# Mutating a minibinder against a HigA family antidote protein

The target was an addiction module antidote protein of the HigA family, from Coriobacteriia.

Target sequence: MGISQYRLAKAIHKPQSAISDIVHGRRAITTEMAWLLSQALGTTPQFWLNLETTYQLKTFDTTAMPQVVAL

Starting binder sequence: MSKSEELAERAAYTLVLIFPPRILKKIAKKAGLKSPKDLLREMIEENAEYLGDLKDPDKFLKYAEEALEEEEEEEEEEQ

The two are predicted to dock like this:
């Protein structure tokens, strides 16, 4: 049984575009969003923030980054 | 089904809504993991202590794996 972006957005009192932007990677999960999700779903806010951090680190493209020399 | 289990199921399906199979496949491939399921398990296990009122990480993982399978079927049907 899936949950729709529409139902999620309604539950946390946000427009569906806020959910769609996160789902499509156009916006990060903010602290506000993490808190709202935690209230709706019974998690902590930290759970969602940690997942966002993991996502960002795993998708970050380092090929364009300059070489950095350790201090 | 208890209220706690219903909440765990909803949270697991929400997790997969936000990190759907197409995203997990990309990350798993880049990270050298065998499958999006392996990545999903790793993400949940690393953060199990933050599940709050969802006290059973193994049940949460089971629901998340079910959600992943359902979303994979939907993505294949849309092709």
């Amino acid at each position: 049984m899936g949950i729709s972006q529409y139902r999620l957005a309604k539950a946390i009192h946000k427009p569906q575009s806020a959910i769609s932007d996160i789902v499509h990677g156009r916006r990060a999960i903010t602290t506000e969003m993490a808190w709202l999700l935690s209230q709706a779903l019974g998690t902590t806010p930290q759970f969602w923030l940690n997942l966002e951090t993991t996502y960002q680190l795993k998708t970050f493209d380092t090929t364009a980054m300059p070489q950095v020399v350790a201090l | 089904m208890s209220k706690s289990e219903e909440l765990a199921e909803r949270a697991a399906y929400t997790l997969v809504l936000i990190f759907p199979p197409r995203i997990l496949k990309k990350i798993a491939k880049k990270a050298g993991l065998k499958s999006p399921k392996d990545l999903l398990r790793e993400m949940i296990e690393e953060n199990a202590e933050y599940l709050g009122d969802l006290k059973d990480p193994d049940k949460f993982l089971k629901y998340a794996e079910e959600a992943l399978e359902e979303e994979e079927e939907e993505e294949e049907e849309e092709q």

Every structure and binding outcome described here was computed rather than measured.

## 1. R10N + K59L

The R10N + K59L variant was predicted to associate with the target more readily than the starting design, and it became the baseline. Arg10, in the binder's first helix, had sat near the target's Arg7, bringing two positive charges together. Neutral Asn10 only grazed the target's Ile3 and Leu41. Position 59, in the binder's fourth helix, made no consistent target contact as either lysine or leucine. Elsewhere, the binder's Ala11 and Asn47 stopped packing against the target's Leu41 and Asn50, respectively. Relief of charge repulsion is a plausible explanation, but neither mutation was tested alone.

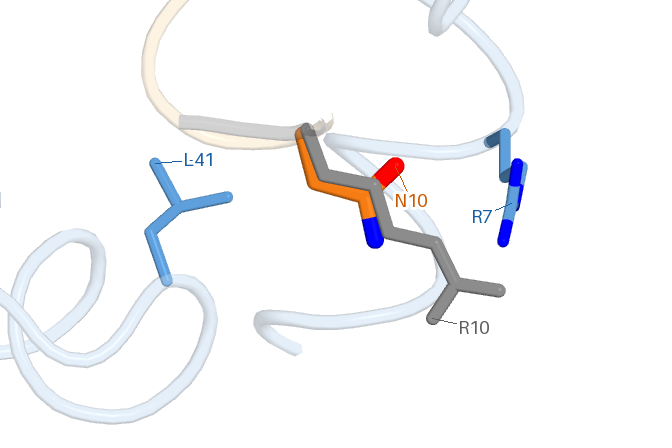
R10N near the target's Arg7 and Leu41, with the old side chain gray, the new one orange and target residues blue. Here and below, any dashes link polar atoms that lie close in one sampled model; the discussion ignores those that don't recur across predictions.

## 2. L15M

In comparison to the baseline, the binder carrying L15M showed a predicted gain in affinity, and the mutation was kept. Leu15, in the first helix, had rested against the target's Trp48. Met15 preserved that contact and also reached the target's Leu51. Methionine is unbranched and flexible, which may have let it settle comfortably between these hydrophobic side chains.

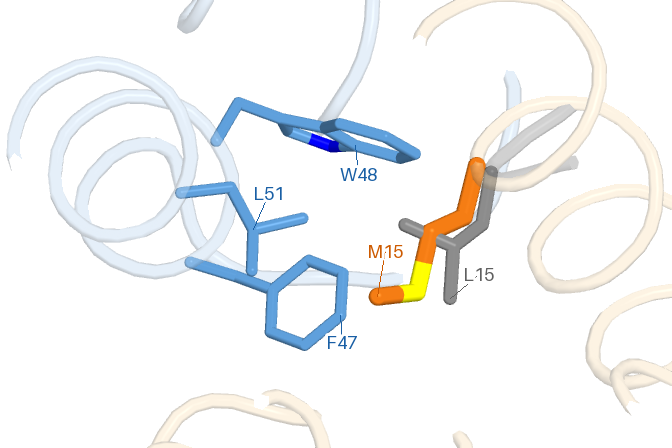
L15M beside the target's Phe47, Trp48 and Leu51.

## 3. I18L

The outcome of I18L was no real change in predicted binding, so the baseline stood. Ile18, in the first helix, had touched the target's Ile22, Ile29 and Trp48, and leucine retained all but Ile29. The binder's neighboring Phe19 picked up that residue, while its Thr14 gained the target's Leu8 and its Leu17 lost the target's Val23. These exchanges may have canceled out.

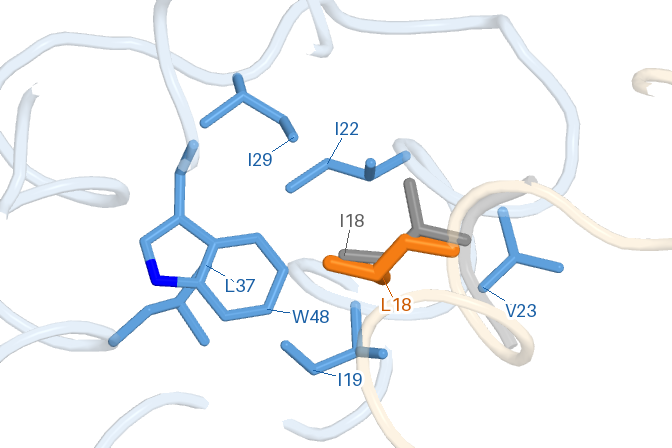
I18L among the target's Ile22, Ile29 and Trp48.

## 4. L17F

The L17F variant was predicted to associate less readily than the baseline and was discarded. Leu17, in the first helix, had lain against the target's Gln5 and Val23. Phe17 contacted the target's Ile3, Ser4 and Gln5 but gave up Val23. The rigid ring perhaps could not fit this stretch of the target while keeping that hydrophobic partner.

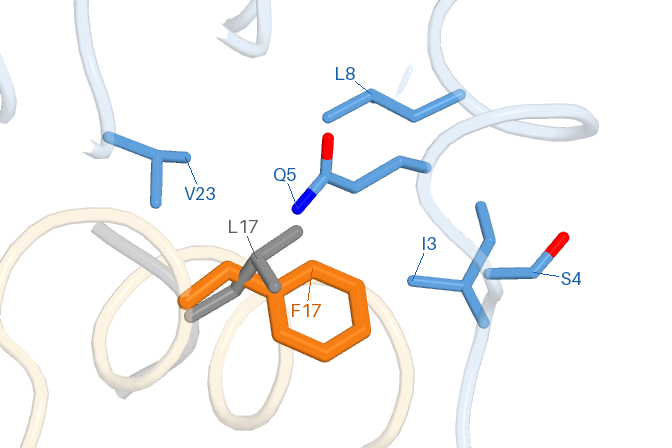
L17F near the target's Ile3, Ser4, Gln5 and Val23.

## 5. I27L

Compared with the baseline, the binder carrying I27L showed essentially unchanged predicted affinity, and it was not adopted. Ile27, in the second helix, had packed against the target's Tyr55, Lys58 and Thr59, whereas leucine met only Lys58. The lost contacts apparently contributed little.

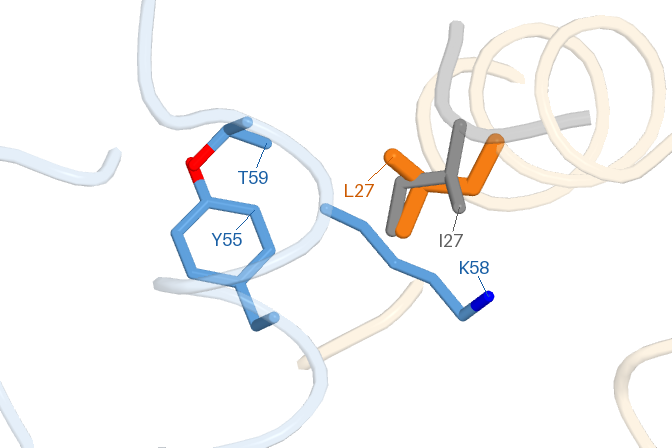
I27L facing the target's Tyr55, Lys58 and Thr59.

## 6. L17M

The outcome of L17M was a gain in predicted binding, and this candidate became the baseline. Met17 kept leucine's contacts with the target's Gln5 and Val23 and added Ile3 and Ser4. Phenylalanine had reached the same new partners, but at the expense of Val23. The comparison suggests that a slender, flexible chain suited this site because it could span both sides.

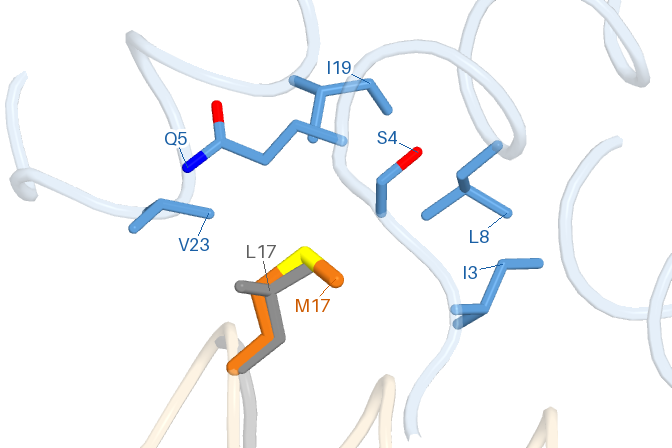
L17M with the target's Ile3, Ser4, Gln5 and Val23.

## 7. A31S

The A31S variant was expected to associate about as readily as the baseline, which stayed in place. Ala31, in the second helix, had no lasting target contact, and serine merely brushed the target's Lys58, so its hydroxyl seemed to offer little. A hydrogen bond from the binder's Arg22 to the backbone of the target's Val23 disappeared without evident cost.

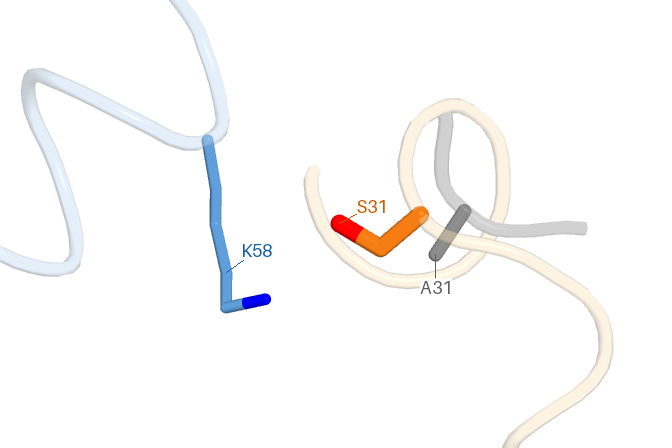
A31S near the target's Lys58.

## 8. K3E

Relative to the baseline, the binder carrying K3E showed no real change in computed affinity, and the mutation was dropped. Neither Lys3 nor Glu3, near the beginning of the first helix, engaged the target consistently. The charge reversal was probably too remote to matter.

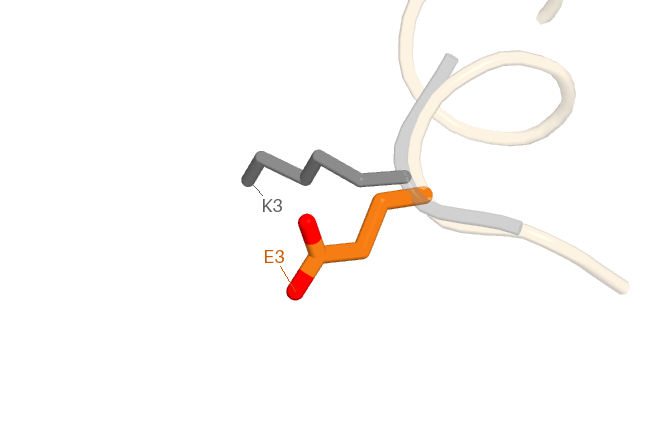
K3E, with no target residue close enough to be drawn.

## 9. E9Y

E9Y left predicted binding about the same and was not carried forward. Glu9, in the first helix, had hydrogen-bonded to the backbone of the target's Met1. Tyrosine bonded instead to the backbone of the target's Gly2 and packed against that residue, while the binder's Arg22 lost its bond to the target's Val23. One backbone partner apparently served about as well as the other.

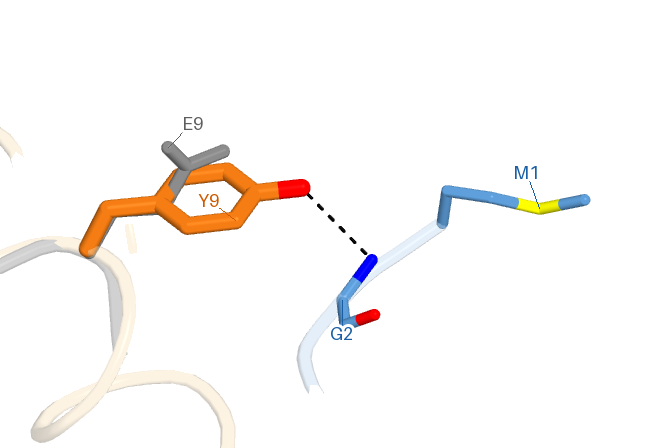
E9Y beside the target's Met1 and Gly2.

## 10. I18L

The I18L variant, now built with Met17 next door, was predicted to associate as readily as the baseline, so isoleucine stayed. Leucine again held the target's Ile22 and Trp48 and released Ile29. The binder's Phe19 took up Ile29 and also reached the target's Glu52. The same handover on both backgrounds suggested that these neighbors could share the hydrophobic patch.

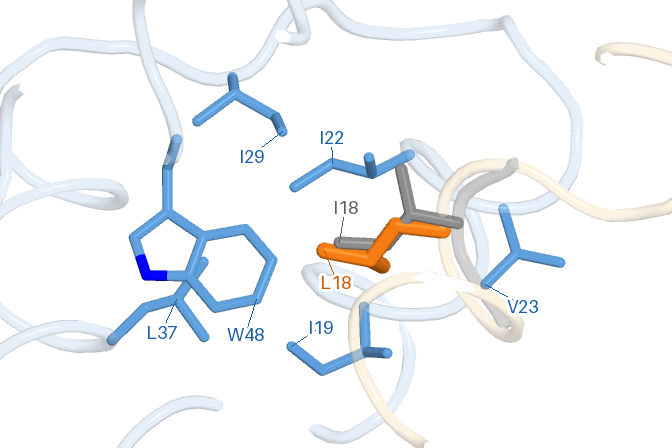
I18L with the target's Ile22, Ile29 and Trp48.

## 11. K30A

In comparison to the baseline, the binder carrying K30A showed similar predicted affinity, and it was set aside. Lys30, in the second helix, had leaned on the target's Lys58 and hydrogen-bonded to the backbone of the target's Phe60. Alanine could not make that bond and scarcely reached Lys58. The bond may have been worth little because water can satisfy the same polar groups.

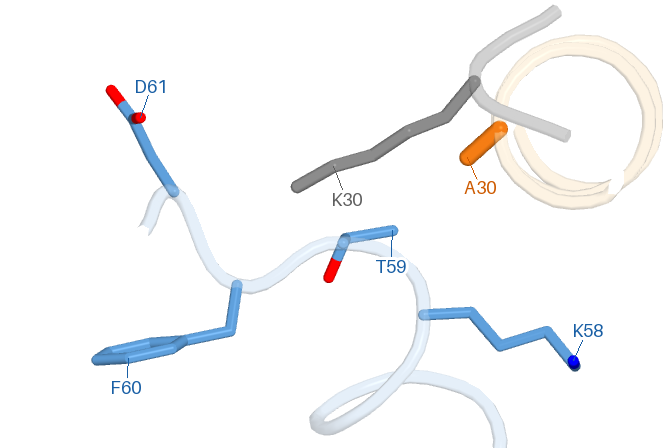
K30A near the target's Lys58 and Phe60.

## 12. K26E

The outcome of K26E was no appreciable change in modelled binding, and the baseline remained. At this second-helix position, lysine and glutamate both packed against the target's Thr59. Since that partner is uncharged, the contact probably depended more on the side chain's carbon stem than on its charged tip.

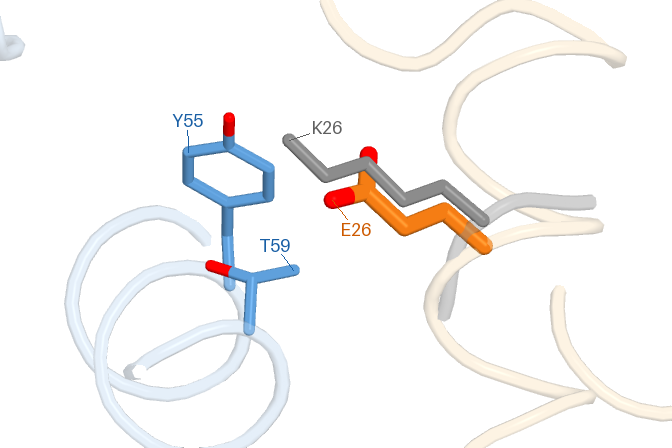
K26E beside the target's Tyr55 and Thr59.

## 13. M15I

The M15I variant was predicted to associate less readily than the baseline, so methionine was retained. Ile15 kept methionine's contacts with the target's Trp48 and Leu51 and added Phe47. The binder's Ile27, Leu39 and Met43 gained contacts with the target's Thr59, Lys58 and Thr54, respectively, while its Arg22 lost the bond to the target's Val23.

These contacts did not explain the decline, since the Arg22 bond had vanished harmlessly before. Isoleucine branches close to the backbone and may have fitted awkwardly. Methionine had now outperformed both branched alternatives, suggesting that shape mattered more than the number of partners.

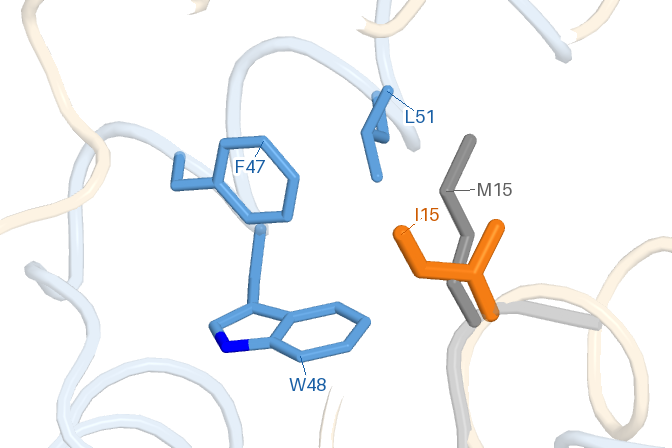
M15I against the target's Phe47, Trp48 and Leu51.

## 14. I27L

Against the current baseline, the binder carrying I27L again showed no real change in predicted affinity, and it was not kept. Ile27 had been touching the target's Tyr55 and Lys58, and leucine retained only Lys58. The binder's Arg22 and Lys30 also lost their hydrogen bonds to the target backbone at Val23 and Phe60. This reinforced the impression that the second helix tolerated looser contact.

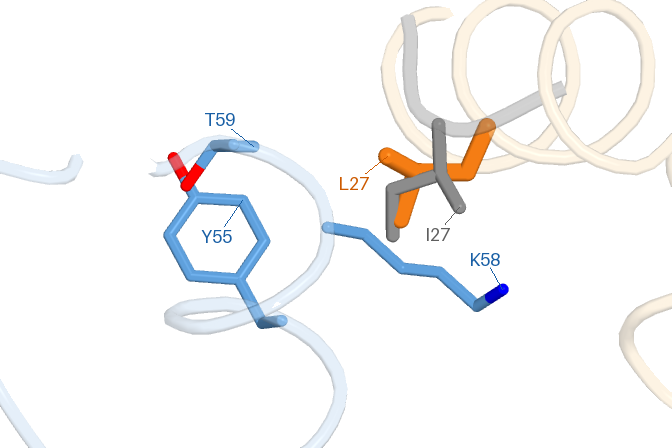
I27L near the target's Tyr55, Lys58 and Thr59.

## 15. F19L

F19L made little difference to predicted binding, and the baseline was unchanged. Phe19, in the loop after the first helix, had packed against the target's Leu51 and Tyr55, while the smaller leucine reached only Tyr55. The binder's Ile27 shifted from the target's Tyr55 to Thr59, its Met43 shifted from the target's Leu51 to Thr54, and its Arg22 lost the bond to the target's Val23. This repacking may have compensated for the missing ring.

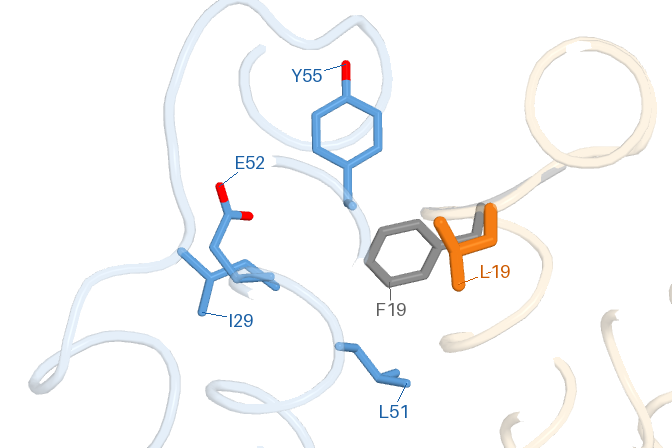
F19L beside the target's Leu51 and Tyr55.

## 16. Y50Q

The Y50Q variant was expected to associate as readily as the baseline and was not adopted. Tyr50, in the loop after the third helix, had formed backbone hydrogen bonds with the target's Thr44 and packed against the target's Gln46 and Phe47. Glutamine preserved all of this and added another hydrogen bond to Thr44. The position seemed to rely more on backbone placement than on an aromatic ring.

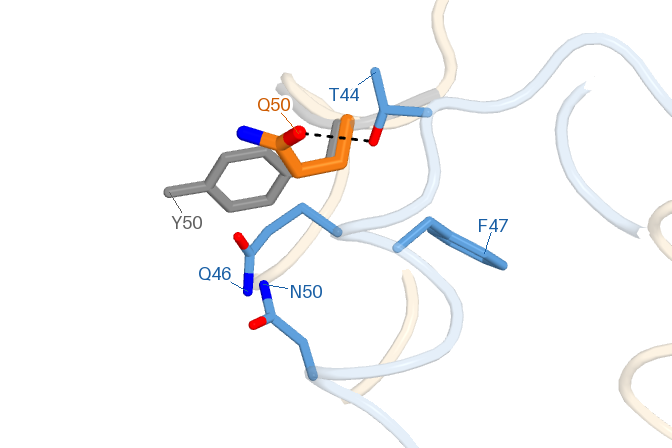
Y50Q with the target's Thr44, Gln46 and Phe47.

## The final design

The best design was candidate 6, carrying R10N + L15M + L17M + K59L. Its predicted binding was far better than that of the starting design, and its interface was modelled with confidence.

Final binder sequence: MSKSEELAENAAYTMVMIFPPRILKKIAKKAGLKSPKDLLREMIEENAEYLGDLKDPDLFLKYAEEALEEEEEEEEEEQ

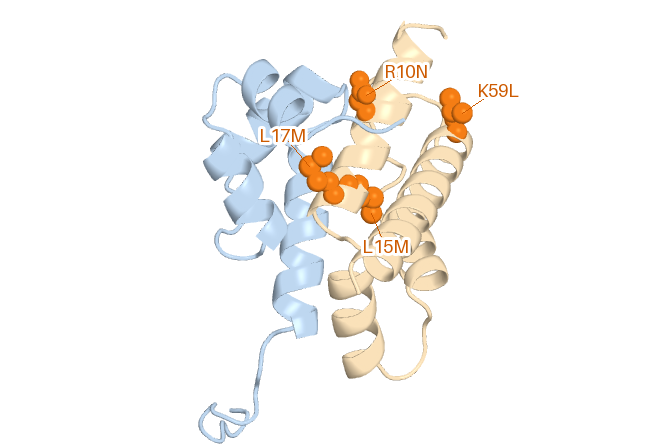
The final complex, with the target pale blue, the binder pale orange and side chains that differ from the start shown as orange spheres.

## What this target wants from a binder

The predictions favored a first helix that laid hydrophobic side chains against the target. Methionine did best at binder position 15, against the target's Trp48 and Leu51, and at position 17, spanning the target's Ile3, Ser4, Gln5 and Val23. Beside them, the binder's Thr14 covered the target's Leu8, Leu41 and Trp48. Binder position 18 accepted isoleucine or leucine, and position 19 accepted phenylalanine or leucine. A neutral residue at position 10 looked preferable near the target's Arg7, although that change was only tested alongside K59L.

In the final model, the binder's Asn47, Tyr50, Leu51 and Phe60 also gathered around the target's Phe47, while its Tyr50 and Asp53 paired backbones with the target's Thr44 and Gly42. Of these binder positions only 50 was varied, and glutamine served equally well. The mutations tried at binder positions 3, 9, 26, 27, 30 and 31 made little predicted difference.

The predictions argued against branched side chains at binder position 15, phenylalanine at 17 and, more tentatively, a positive charge facing the target's Arg7. They favored flexible hydrophobic side chains that fitted closely at 15 and 17, whereas extra contacts alone did not guarantee a gain.